# Mutational analysis of a minibinder against a bacterial anti-sigma factor antagonist

Target, a bacterial anti-sigma factor antagonist: MELNTNLENDVLIIEIIGHLDTVTAPVYEKKMLELMADNQLFAADCSQLDYVSSSGLRVLLMTLKTITNKGGKFILYGLQEPVLEVFKICRFDNLFSIVADKEAALQQIND

Starting minibinder: NPEEEEDDWEERLFAELRPYVIQLFAYLNPDDEGIDAEEVEFIERVLDFIMEKIQEYRRRRRKRNQ

Here is the predicted structure of the unmutated complex.
Amino acid sequence: MELNTNLENDVLIIEIIGHLDTVTAPVYEKKMLELMADNQLFAADCSQLDYVSSSGLRVLLMTLKTITNKGGKFILYGLQEPVLEVFKICRFDNLFSIVADKEAALQQIND
Amino acid sequence: NPEEEEDDWEERLFAELRPYVIQLFAYLNPDDEGIDAEEVEFIERVLDFIMEKIQEYRRRRRKRNQ
């Protein structure tokens, strides 16, 4: 699992690549904790997020909770169909802000 | 039972998972303070159960489409 970052117009773009599972979730958590110290607006590029386990879902939910408690925004974009299906079944599309691409994510953050 | 035809299988999955999803939303209330370690473990167990049911649904869907 790789996490790449790029700052665009005060929005931190987080590219999540590979699997988010029991092994990689701690790596994700540590990195996101560091990033949340200096940023409040996040857009996660999920277009190369191939797999999410229960541990992966947990750390994504905790990311949302932590950012929201600090008054920030956390938007997901580019979710692949197998992962998106899990989100829809869990009704996480009512909890997360899920959009199609980066342009939509940046626009929604300014709204 | 004729009411258990293939077309309502997705609705039954949603109904089975709904109480667990409600439990998740209660723990993830953004107005709450932090979540302790026991609550994190419980959340992950609930997610494990949800993922298991989704995989069961996916297996039945694949068999039906073959």

All structures and binding outcomes were computed with a model rather than measured.

## 1. L24Y + L28V + E44S

Under L24Y + L28V + E44S, predicted affinity fell far below that of the starting design. In the binder's first helix, L24 had packed against target F92 and L28 against target L61. In the second, E44 had hydrogen-bonded to target S55 and formed a salt bridge with target R58. The variant could not be placed reliably. Serine cannot supply that salt bridge, although any of the mutations may have contributed.

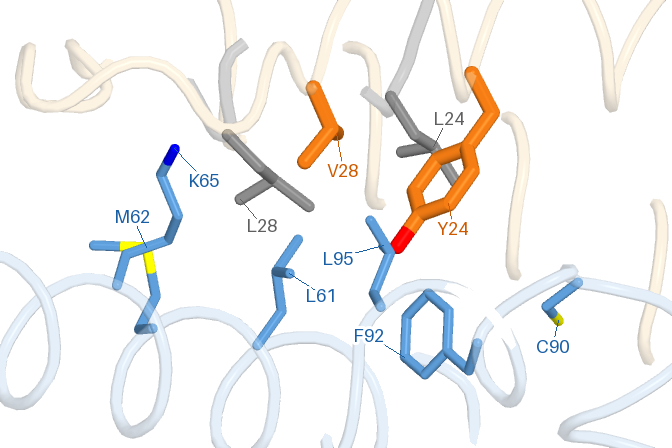
L28V and L24Y near target L61, M62 and F92, with old side chains gray, new ones orange and target residues blue. Throughout, dashed lines are the polar contacts of just the one model drawn; only those that persist from model to model count as bonds in the text.

## 2. L28K + E33K + L47Y

For L28K + E33K + L47Y, the predicted binding outlook was strongly negative, with no dependable pose. Binder L47, in the second helix, had rested against target S54, L57, R58 and L61, while loop residue E33 had grazed target K65. Tyrosine may have crowded the leucine's site, and the lysines may have been repelled by target K65, but these effects were not separated.

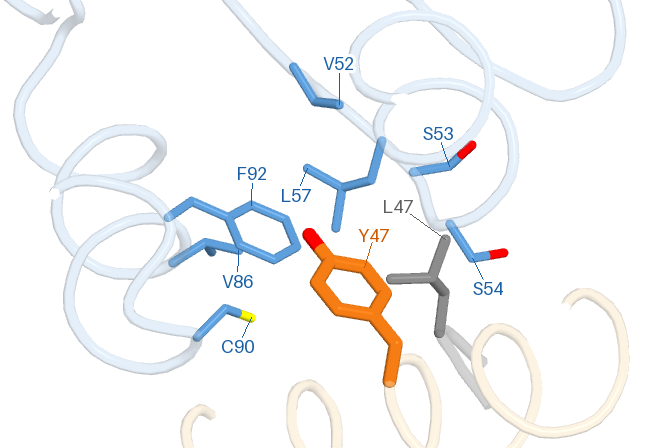
L47Y laid onto the earlier pose, near target S54, L57 and F92.

## 3. L13Q + E33R

Per the model, L13Q + E33R probably lowered affinity greatly, and the binding mode became uncertain. Binder L13, in the first helix, had packed against target I89. A polar glutamine would suit that surface poorly, and arginine at binder position 33 could repel target K65. Either might explain the loss.

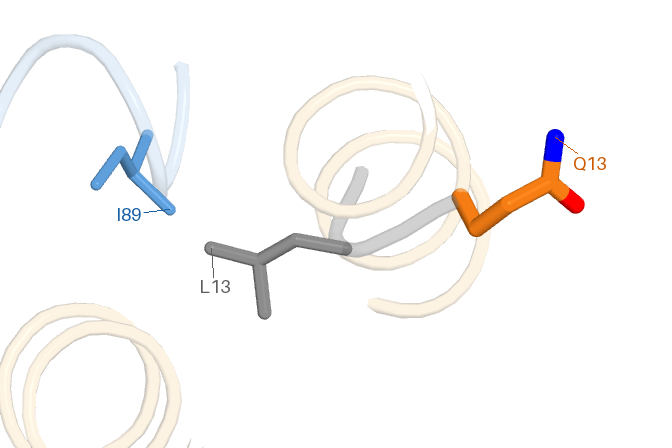
L13Q laid onto the earlier pose, beside target I89.

## 4. L28F

Our model suggested that L28F enhanced recognition of the target. Whereas the leucine had reached only target L61, phenylalanine also covered M62 and K65, and the backbone of binder E33 gained a hydrogen bond to target K65. The larger ring plausibly buried more nonpolar surface. L28F was carried forward.

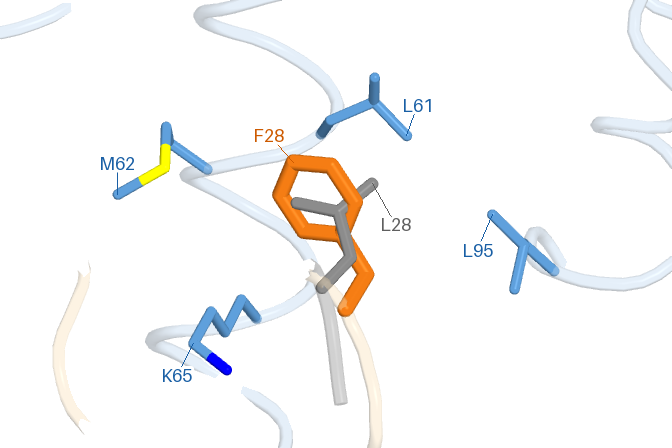
L28F against target L61, M62, K65 and L95.

## 5. Y27Q + F28Y

Carrying Y27Q + F28Y, the binder was predicted to underperform the best design so far. Position 27, in the first helix, lost its backbone hydrogen bond to target K65, as did E33. Binder Y28 kept the ring's packing, reached target L95 and hydrogen-bonded to the backbone of target L61 and K65, while binder D32 bonded to target N69. Burying a hydroxyl or removing the neighbouring ring may have outweighed these additions.

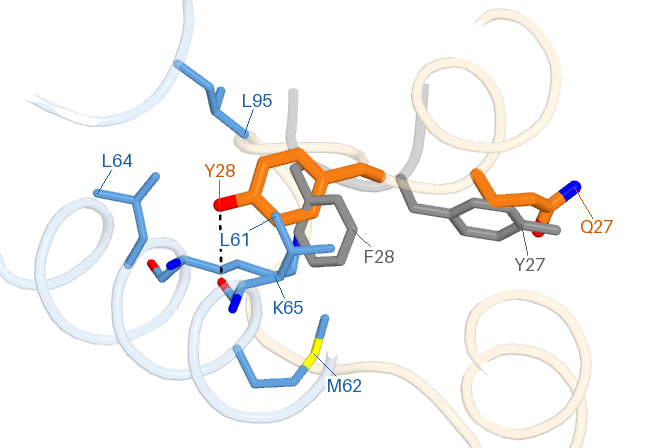
F28Y and Y27Q near target L61, M62, K65 and L95.

## 6. V40T + L47I + Y57W

Next to the best design so far, the V40T + L47I + Y57W variant was predicted to bind far worse. Within the second helix, T40 still met target R58, and I47 retained target S54, L57 and R58. Position 57 lost a marginal contact with target E85, and binder M51 left target S54. Such modest changes did not explain so large a decline.

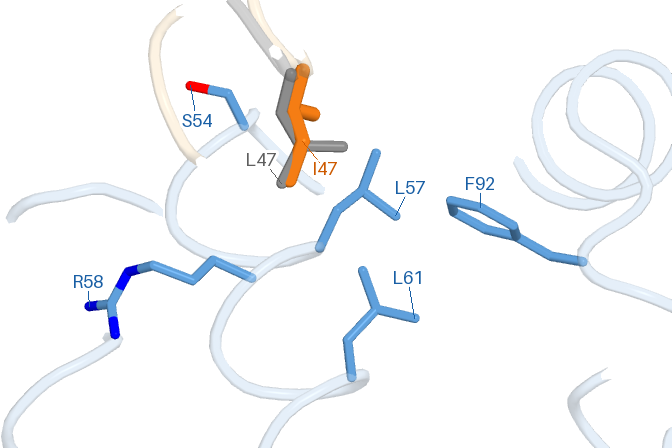
L47I among target S54, L57, R58, L61 and F92.

## 7. F14Y + Y27D

Under F14Y + Y27D, modelled affinity moved downward. In the first helix, Y14 turned a faint contact into packing against target I89 and R91 and hydrogen-bonded to R91, but D27 lost the backbone bond to target K65. Binder L13 and F25 disengaged from target I89 and F92, respectively, and binder E10 approached the like-charged target E85. These changes may have outweighed the tyrosine's new contacts.

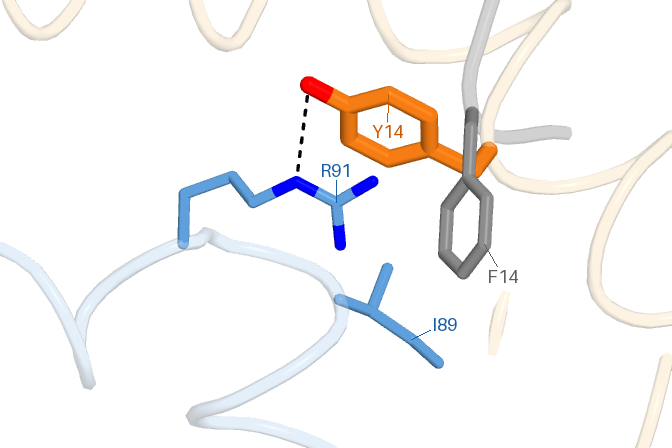
F14Y beside target I89 and R91.

## 8. F42K

The predicted binding outlook for F42K was essentially neutral, and the mutation was not retained. Neither side chain at this second-helix position made lasting contact with the target. The backbone hydrogen bonds from binder Y27 and E33 to target K65 disappeared, suggesting that they contributed little.

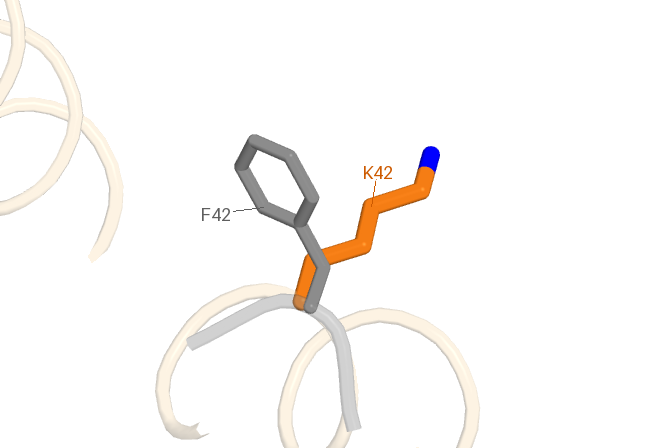
F42K, with no target residue close enough to be drawn.

## 9. R58L

Per the model, the binder mutation R58L probably lowered affinity. The arginine, late in the second helix, had formed a salt bridge with target E85 and a hydrogen bond to the backbone of target P82. Leucine merely packed against E85, and binder V21 lost target C90. In this background, the polar contacts apparently mattered.

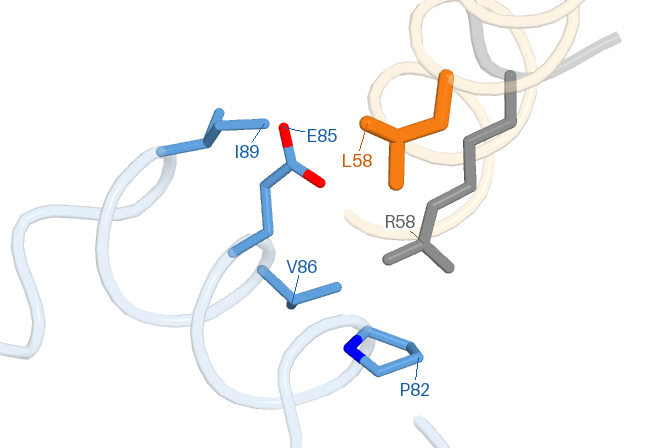
Binder R58L near target P82, E85, V86 and I89.

## 10. F25M + M51L

Our model suggested that F25M + M51L improved recognition of the target. In the first helix, M25 kept target F92 and L95 but relinquished R91. In the second, L51 added target S53 to the methionine's contacts with S54, L57 and V86. Binder P30 and I43 also gained target T68 and R58, respectively, while binder I35 left target K65. The helices may have seated more closely, though neither mutation could be credited alone. Both were carried forward.

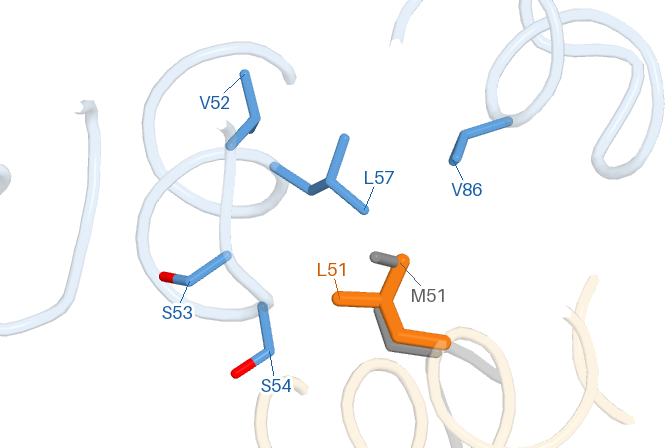
M51L against target S53, S54, L57 and V86.

## 11. L13T + E33G

With L13T + E33G, the binder was predicted to fall far short of the best design so far, and no trustworthy pose emerged. Binder L13 had packed against target I89, and the E33 backbone had bonded to target K65. Threonine offers less nonpolar reach, and glycine may have loosened the loop.

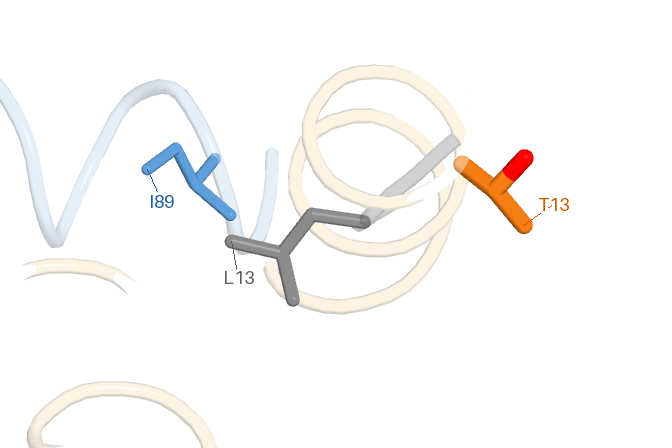
L13T laid onto the earlier pose, beside target I89.

## 12. F14Y + V21I + R58L

Compared with the best design so far, the F14Y + V21I + R58L variant was predicted to bind better. Binder Y14 preserved the packing against target R91, and I21, also in the first helix, firmed up a tenuous contact with target C90. Binder L58 gave up the bonds to target P82 and E85, only brushing E85 and I89, and binder L51 lost target V86.

Isoleucine's extra carbon may have helped, but V21I was never isolated. Since R58L alone had been unfavourable, its effect was either offset or dependent on background. All three mutations were carried forward.

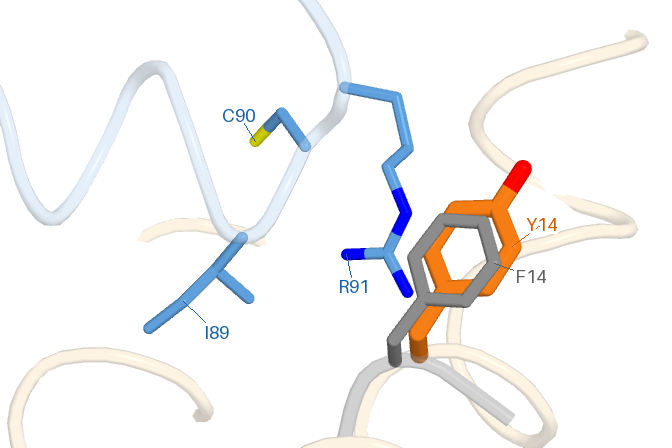
F14Y near target I89, C90 and R91.

## 13. E10R + V40T

Under E10R + V40T, computed affinity declined. Binder position 10, in the first helix, exchanged packing against target I89 for a salt bridge with target E85, and binder Y57 also lost I89. T40 met target R58 as valine had. The new charge pair apparently did not compensate for the lost packing, although threonine could also have contributed.

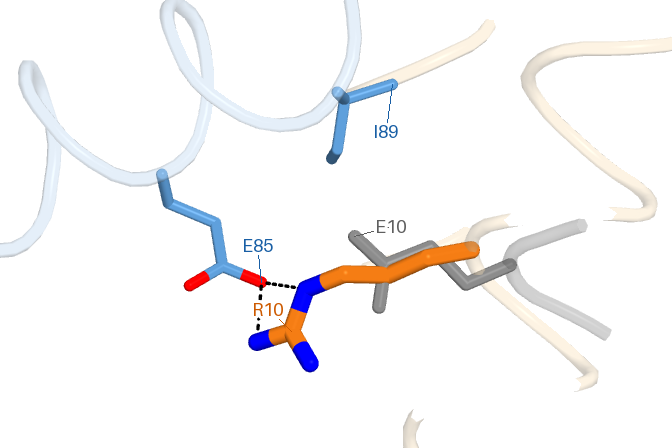
E10R near target E85 and I89.

## 14. I43M

For I43M, the predicted outlook was strongly negative. Both side chains packed against target R58 from the second helix, but binder M25 lost target L61, and binder P30 lost its packing against target T68 and its backbone bond to N69. Binder F28 gained target K65. The longer methionine may have displaced the end of the first helix and the adjoining loop.

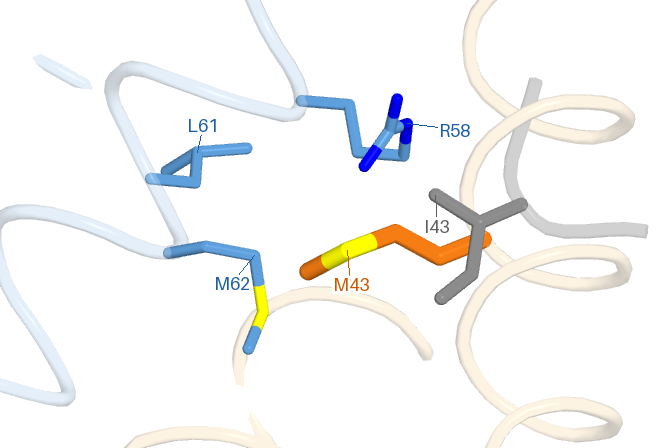
I43M near target R58, L61 and M62.

## 15. L13T

Per the model, L13T alone probably reduced affinity. Threonine no longer held target I89, and binder E10 lost that contact too. This supported a need for a larger nonpolar side chain at position 13. The steeper fall in variant 11 hinted at an added cost from E33G, although the backgrounds differed.

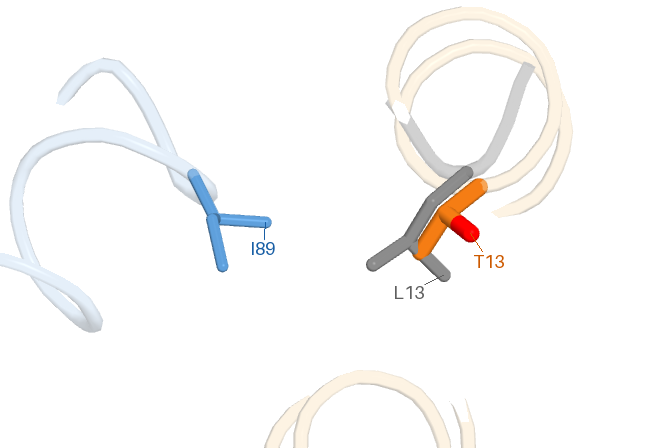
L13T beside target I89.

## 16. D31S

Our model suggested that D31S left recognition essentially unchanged, and it was not retained. Aspartate and serine alike only skimmed target N69, so this binder loop position probably depended little on its charge.

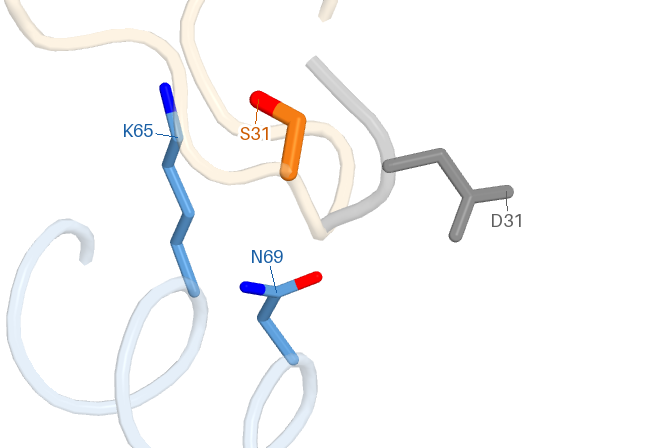
D31S near target K65 and N69.

## 17. E10R

Carrying E10R alone, the binder was predicted to underperform the best design so far. Arginine again paired with target E85, while binder positions 10 and 57 both lost target I89. The mutation thus sufficed for a decline without V40T, probably because packing around I89 was worth more than the salt bridge.

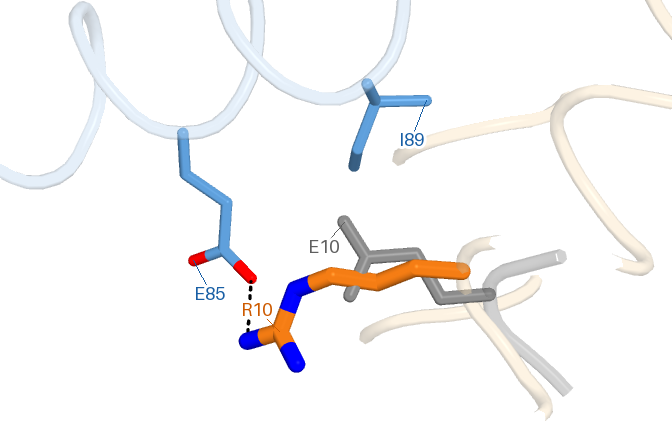
E10R with target E85 and I89.

## The final design and the target's preferences

The best design overall was variant 12, which differed from the start by F14Y + V21I + F25M + L28F + M51L + R58L. It was predicted to bind far better than the starting design, with a confidently modelled interface.

Final minibinder: NPEEEEDDWEERLYAELRPYIIQLMAYFNPDDEGIDAEEVEFIERVLDFILEKIQEYLRRRRKRNQ

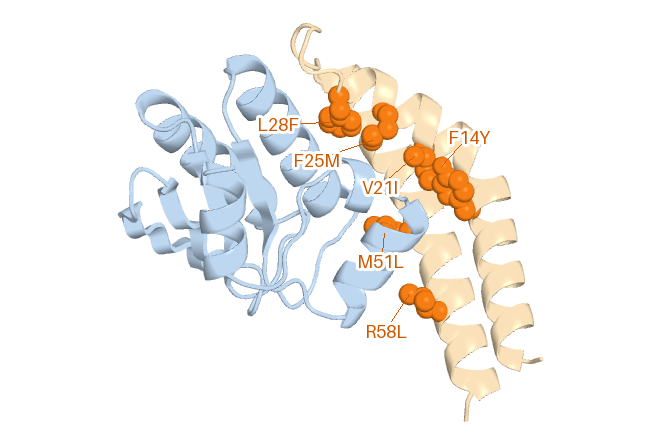
The final complex, with the target pale blue, the binder pale orange and side chains differing from the start as orange spheres.

The predictions favoured nonpolar coverage of the target's helical surface. The clearest preferences were phenylalanine at binder position 28, over target L61 and M62, leucine at 13, against target I89, and isoleucine rather than methionine at 43, beside target R58. Binder I21 and M25 covered target C90, F92 and L95, L47 and L51 covered target S54 and L57, and I54 covered target V86 and I89, although their individual contributions were not established.

Polar contacts accompanied this packing. Binder E44 and E11 paired with target R58 and R91, respectively, binder D48 bonded to target S54, and binder R61 paired with target E85. Binder positions 31 and 42 tolerated the substitutions tried.

The predictions disfavoured a small polar residue at binder position 13 and arginine at 10, both of which cost packing on target I89. Variants altering binder Y27, E33 or L47 also fared poorly, though always alongside other mutations. Overall, the modelled target favoured well-fitted hydrophobic side chains, and added hydrogen bonds or salt bridges did not in themselves improve a design.